# Designing a minibinder against a DUF3168 protein

The site on the DUF3168 domain-containing protein from *Budvicia aquatica* posed a problem of mixed chemistry. Methionine, leucine, isoleucine and proline side chains lay across helix, strands and loops, with charged and polar groups among them. A binder had to cover the nonpolar surface without stripping water from polar groups and leaving them unpaired.

Target sequence: MIELQVKAELEKLTGLEVYPLSRPDDINECIVYIPISDPAVETGFVRTGLVALRLQVDFYCIDYEEARAHDRAVWNAWKNITHGKIGAKSVQYVTRGGKIERRYSDASPSGIFCISRDFIIYHDEDSE

The starting design was a 64-residue minibinder that met this surface with two helices.

Starting sequence: HLTPLEREYFELVRRFLPLKDRYENDPSLSPAERAEIERELKEIQKEVNRLMKELEEEEAAAQQ

Predicted starting complex, target first:
């Protein structure tokens, strides 16, 4: 499952813990990943056997500049993938979507910054 | 071919996303409705967290 390789790669690139779907209540600095669309196997991007995984990645940090640095580090690692890999999975290329920046003050007196970034990871359906 | 664990993971994600969208974007929710959705989101999150650990262990064993 490519999401497991992506999770491990995000941990490696940032040094942050990575969680699916939402941030745990007691964790202020982490990454959350959210598969926005089903793997394209069900939605029919299949003319080439290529699957476009759309993944929202949220970078939660106490320090805004650190959140920005993590977003940049991930993109710098992925932007040049051409017929390469993320972990053990073959990846044809990655594109980057828009960014949303938010600040949450409800969980901590200092607040928490979040940068949400969409990545689209193009991989082969049978990349096992 | 999704494994049974992978299929369960994707099913939980499919349930989570519409609920999260309603929780964040539906202005018509009553306080009681918001609390119910929040409780369900937390329940799904707990299941996904356990399942993700199982999937990681399964994949690590397969790579030895």
């Amino acid at each position: 499952m490519i999401e497991l390789q992506v999770k491990a790669e995000l941990e490696k690139l940032t040094g942050l813990e990575v969680y699916p779907l939402s941030r745990p209540d007691d964790i202020n600095e982490c990454i959350v990943y959210i598969p926005i669309s089903d793997p394209a196997v069900e939605t029919g991007f299949v003319r080439t056997g290529l699957v476009a995984l759309r993944l929202q990645v949220d970078f939660y940090c106490i320090d805004y500049e650190e959140a920005r640095a993590h977003d940049r580090a991930v993109w710098n690692a992925w932007k040049n993938i051409t017929h390469g890999k993320i972990g053990a999975k073959s990846v044809q290329y990655v594109t980057r979507g828009g960014k949303i920046e938010r600040r949450y003050s409800d969980a901590s007196p200092s607040g928490i910054f979040c940068i949400s970034r969409d990545f689209i990871i193009y991989h082969d359906e049978d990349s096992e | 071919h999704l494994t049974p664990l992978e299929r369960e993971y994707f099913e939980l994600v499919r349930r989570f996303l519409p609920l999260k969208d309603r929780y964040e974007n539906d202005p018509s929710l009553s306080p009681a409705e918001r609390a119910e959705i929040e409780r369900e989101l937390k329940e799904i999150q707990k299941e996904v967290n356990r399942l993700m650990k199982e999937l990681e262990e399964e994949e690590a064993a397969a790579q030895q």

Every structure and effect described here was computed, and none was measured. Each mutant was made from, and compared with, the best design up to that point, called the incumbent. All mutations were in the binder.

## E6M

E6M was predicted to be tolerated, with no clear gain. In the first helix, both glutamate and methionine lay against target M1, so the more hydrophobic side chain found no new partner. The starting design remained the incumbent.

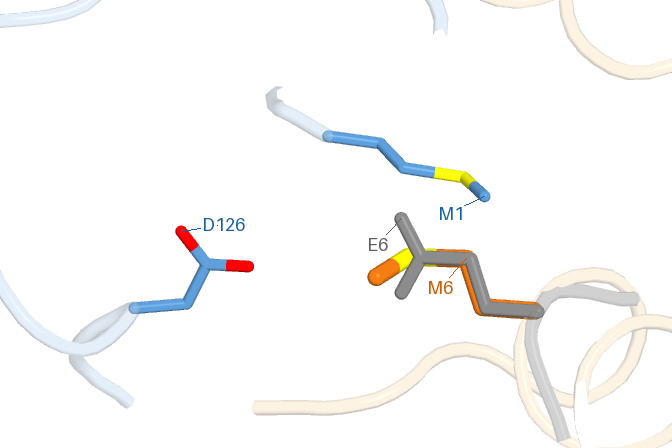
E6M beside target M1 and D126, with the old side chain in gray, the new one in orange and target residues in blue. Throughout, dashed lines are the polar contacts of just the one model drawn; some don't hold up in repeat predictions, and the text doesn't count them.

## Q45E

The Q45E mutant was predicted to bind more weakly and was dropped. From the second helix, Q45 had hydrogen-bonded to the backbone of target P20 and S22 and to the S22 side chain. The mutant could not be placed reliably on the target. Glutamate lacks glutamine's amide hydrogen-bond donor, and its charge may have been costly to shield from water.

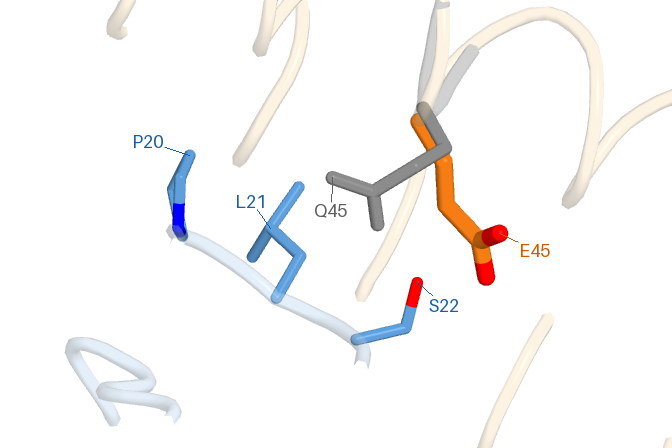
Q45E with target P20, L21 and S22.

## M52K

M52K was predicted to destabilize the complex severely and was discarded. Methionine in the second helix had rested on target L4 and P20, whereas the lysine mutant had no dependable binding geometry. Lysine has a similar reach, but its charged tip was probably a poor match for those nonpolar partners.

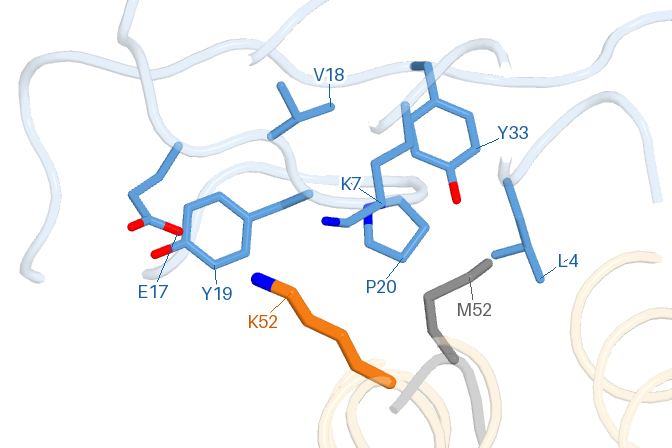
M52K among target residues including L4, K7, Y19 and P20.

## Q45A

With Q45A, the modelled interaction got stronger. Alanine gave up glutamine's hydrogen bonds and sat against target L21 and S22. Elsewhere, binder K20 gained contact with target I34 and binder N49 with target P20, while binder F10 lost target E3.

A small, neutral side chain may have let the helix settle against this loop in a way that neither glutamine nor glutamate allowed. Interface hydrogen bonds replace bonds to water, so their net value can be small. This mutant became the incumbent.

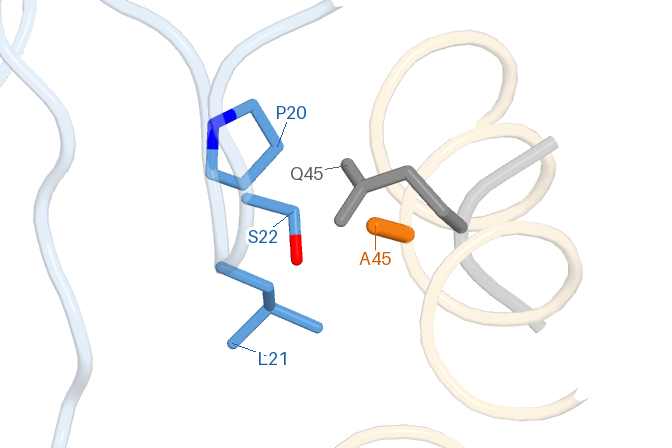
Q45A with target P20, L21 and S22.

## V13Y, L17V and K42R

Together, V13Y, L17V and K42R were predicted to be highly damaging, and the incumbent stood. Binder V13 had touched target L21 and P35, binder L17 had met target I36, and binder K42 had formed a salt bridge with target D25. No trustworthy arrangement emerged for the mutant. Tyrosine may have been too bulky for valine's place, but the loss could not be assigned to any one mutation.

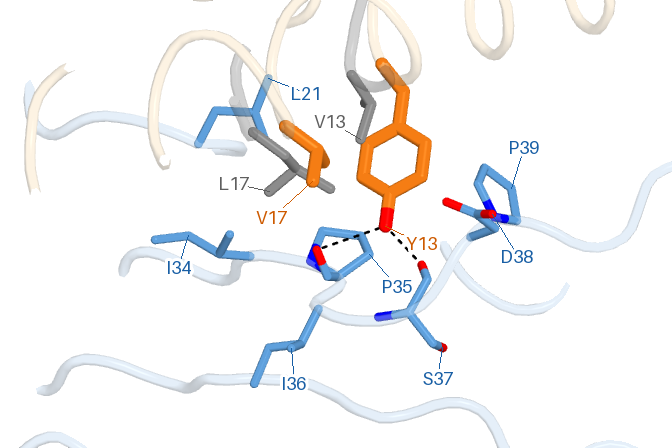
V13Y and L17V near target L21, I34, P35 and I36.

## H1S

The H1S mutant was expected to be a stronger binder and became the incumbent, retaining Q45A. Histidine at the binder's N-terminus had leaned on target E128, while serine made no persistent contact in this comparison. The contacts did not explain the gain.

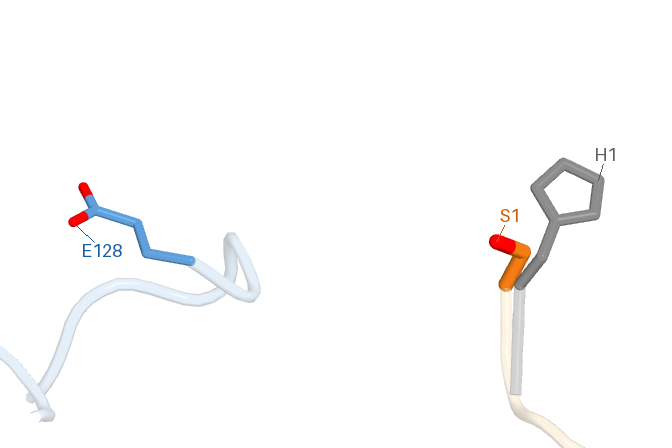
H1S with target E128.

## V48L

V48L made the modelled interaction much weaker and was rejected. Leucine in the second helix touched target P20 and L21, just as valine had. However, binder F10 lost target M1, binder K20 lost target I34, and binder A45 lost target L21. The larger side chain probably propped the surfaces apart, keeping its own contacts at the expense of others.

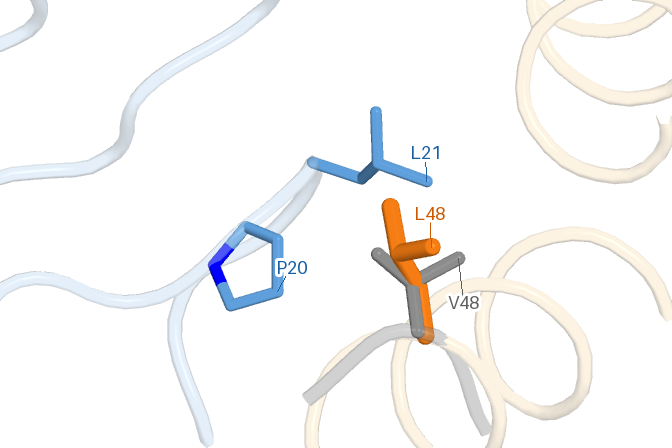
V48L against target P20 and L21.

## E6M, L41K and V48A

The combination of E6M, L41K and V48A was predicted to stabilize the complex. Binder M6 rested on target M1, which glutamate had only grazed in the incumbent. Binder K41 brushed target S22, where leucine had made no lasting contact, and A48 still met target P20 and L21. Binder Y9 exchanged target E3 for P20, binder F10 regained target E3, and binder M52 exchanged target M1 and E3 for K7.

Reduced bulk at position 48 was a plausible contributor, given the V48L result, but no mutation was isolated as the cause. All three passed into the new incumbent.

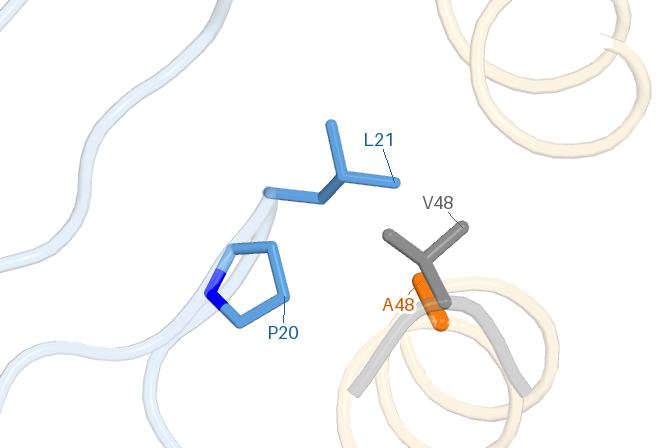
V48A against target P20 and L21.

## N49D

N49D left the modelled interaction about as strong as before and was not kept. Aspartate, like asparagine, lay against target Y19 and P20, suggesting that this second-helix contact depended more on shape than on charge.

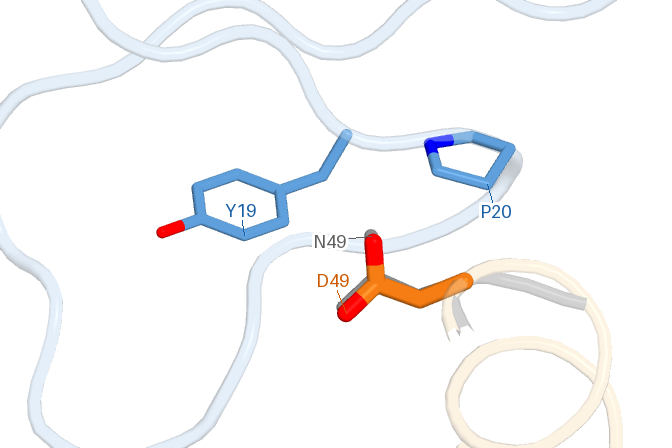
N49D beside target Y19 and P20.

## E57A

E57A was predicted to be tolerated, without displacing the incumbent. Neither side chain at this second-helix position engaged the target consistently, so removing the charge broke no evident interaction with it.

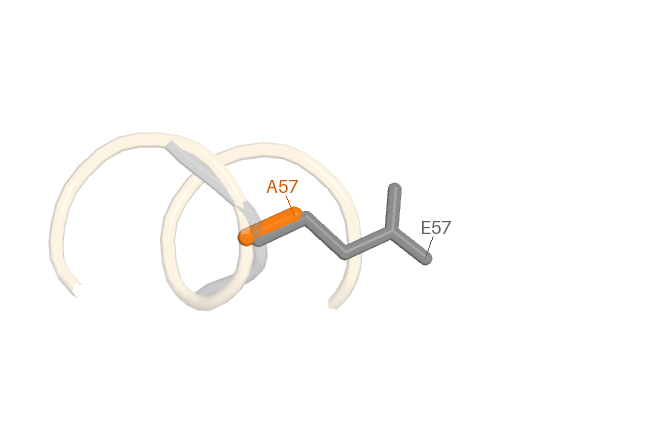
E57A, with no target residue near enough to be drawn.

## L2M

The L2M mutant was expected to bind about as well as the incumbent, which stayed. One hydrophobic residue replaced another in the binder's N-terminal loop, and neither held a contact with the target.

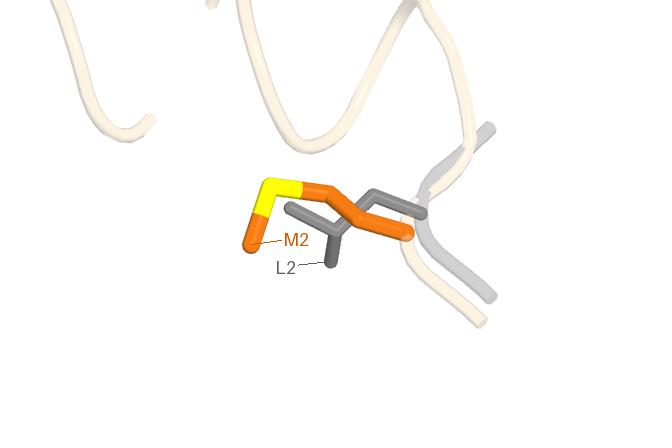
L2M, with no target residue within drawing range.

## L2M, L12A and L17N

Predicted binding was essentially unchanged by L2M, L12A and L17N, and none was retained. Binder M2 had no regular partner, and A12 only skimmed target L21. At binder position 17, leucine's nonpolar contact with target I36 gave way to a hydrogen bond from asparagine to the backbone of target P35. One interaction may have compensated for the other, although the accompanying mutations left that uncertain.

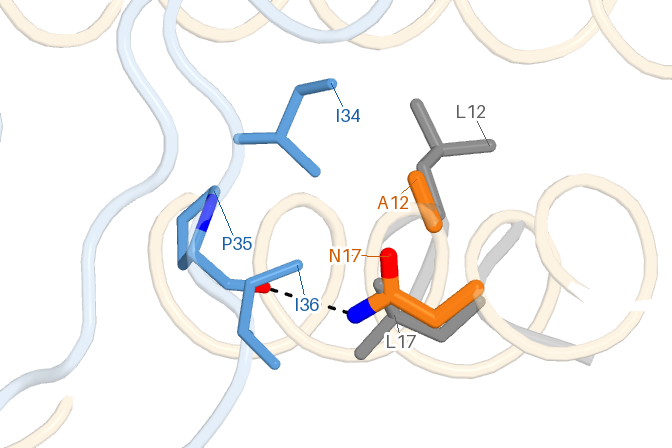
L17N and L12A with target I34, P35 and I36.

## A48L

The A48L mutant was predicted to bind more weakly, so alanine stayed. Leucine again touched target P20 and L21, but binder Y9 shifted from target P20 back to E3, binder F10 lost target E3, and binder M52 lost target K7. Leucine had now fared worse than both valine and alanine, supporting the inference that space here was limited.

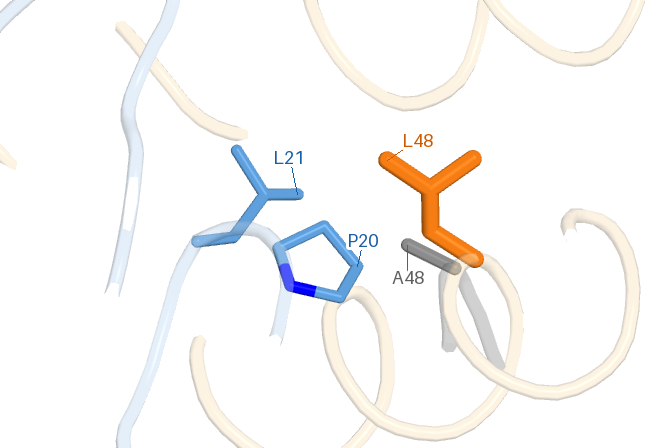
A48L against target P20 and L21.

## E38R

E38R was predicted to be neutral and was not carried forward. Glutamate in the second helix had lacked a stable target partner, while arginine formed a salt bridge with target D25. Binder K42 also gained a hydrogen bond to the backbone of target R23. The new attractions may only have repaid the cost of desolvating and ordering flexible side chains.

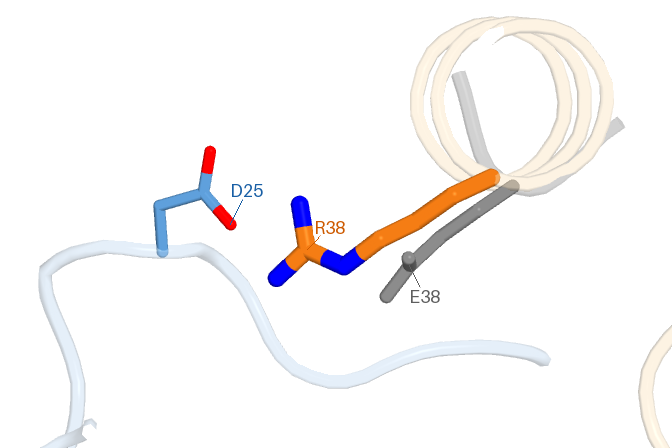
E38R with target D25.

## E38R, N49D and L55I

With E38R, N49D and L55I, the modelled interaction hardly changed in strength, and the incumbent remained. Binder R38 only just reached target D25, D49 kept target Y19 and P20, and I55 retained target L4 but lost target M1. Gains elsewhere, including binder V13 against target L21, may have offset losses such as the hydrogen bond from binder E59 to target Q5.

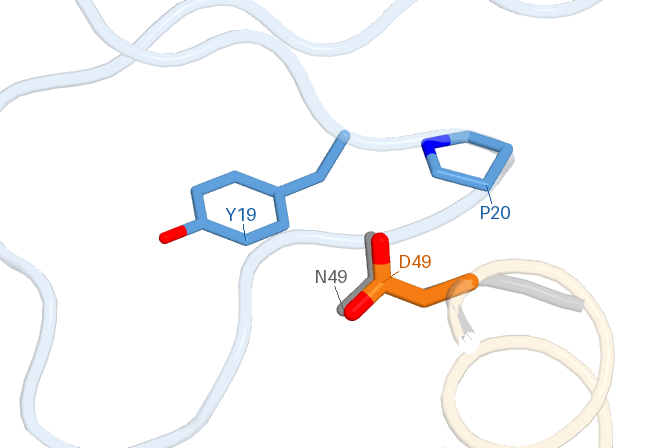
N49D with target Y19 and P20.

## K20H

K20H was predicted to be tolerated but offered no advantage and was not adopted. Histidine in the first helix reproduced lysine's contact with target I34 and its hydrogen bond to target Q56, which probably explained the tie. Binder V13 also met target L21, and binder E24 formed a salt bridge with target R102, without a net predicted benefit.

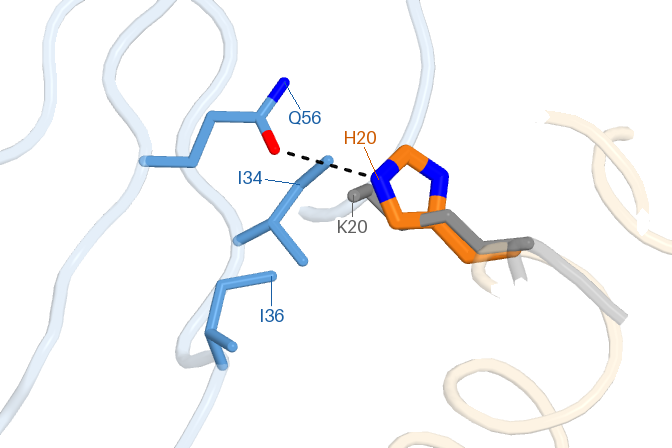
K20H near target I34, I36 and Q56.

## K53N, L55T and E56V

The mutant carrying K53N, L55T and E56V was expected to be a weaker binder and was set aside. Binder N53 made glancing contact with target K7, where lysine had lacked a steady partner. Binder T55 kept target L4 but lost target M1. Binder V56 gave up glutamate's salt bridge with target K7 and scarcely reached target L4.

Binder Y9 also lost target M1, and binder E59 its hydrogen bond to target Q5, although binder V13 gained target L21. Thinner nonpolar cover and lost polar pairings could both have contributed, and their effects were not separated.

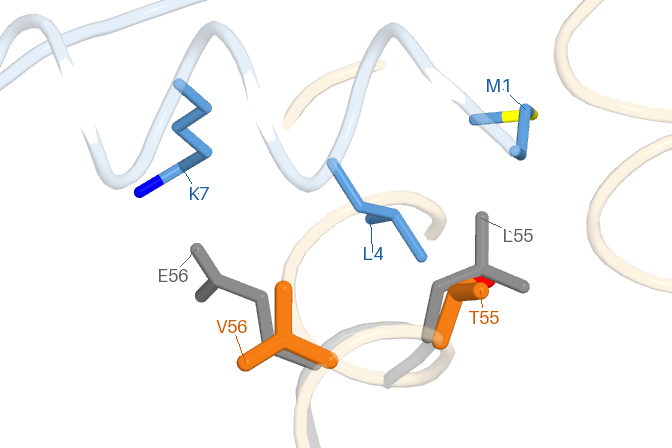
L55T and E56V with target M1, L4 and K7.

## The resulting design

The best design overall was the incumbent established by E6M, L41K and V48A, which also carried H1S and Q45A. It was predicted to bind far more tightly than the starting design, and its interface was modelled with confidence.

Final sequence: SLTPLMREYFELVRRFLPLKDRYENDPSLSPAERAEIEREKKEIAKEANRLMKELEEEEAAAQQ

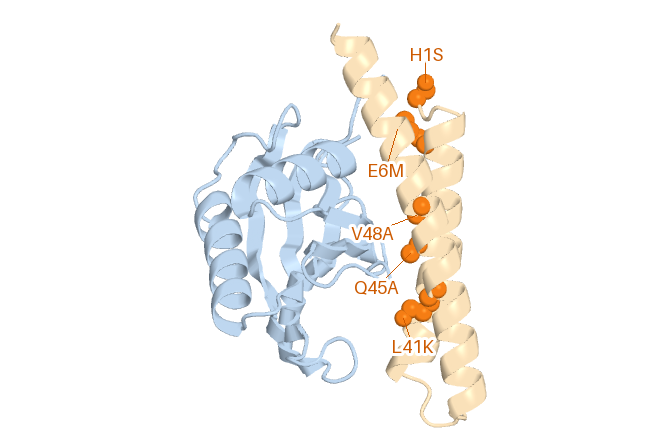
The whole final complex, with the target in pale blue, the binder in pale orange and side chains that differ from the start as orange spheres.

## What this target wanted from a binder

The predictions favored small, uncharged side chains facing target P20, L21 and S22. Alanine did best at binder position 45, and either alanine or valine was preferable to leucine at position 48.

Larger nonpolar side chains covered the surrounding surface in the favored design. Binder M6, Y9, F10, M52 and L55 lay over the region of target M1 and L4, while binder V13, F16 and L17 covered target I34 to I36. Polar pairings joined binder K20 to target Q56, binder K42 to target D25, binder E56 to target K7, and binder E59 to target Q5, though their individual worth was not established. Binder position 20 also accepted histidine and position 49 aspartate, and extra salt bridges brought no clear gain.

The predictions argued against glutamate at binder position 45, leucine at 48 and lysine at 52. They also disfavored V13Y with L17V and K42R, and K53N with L55T and E56V, though only as combinations.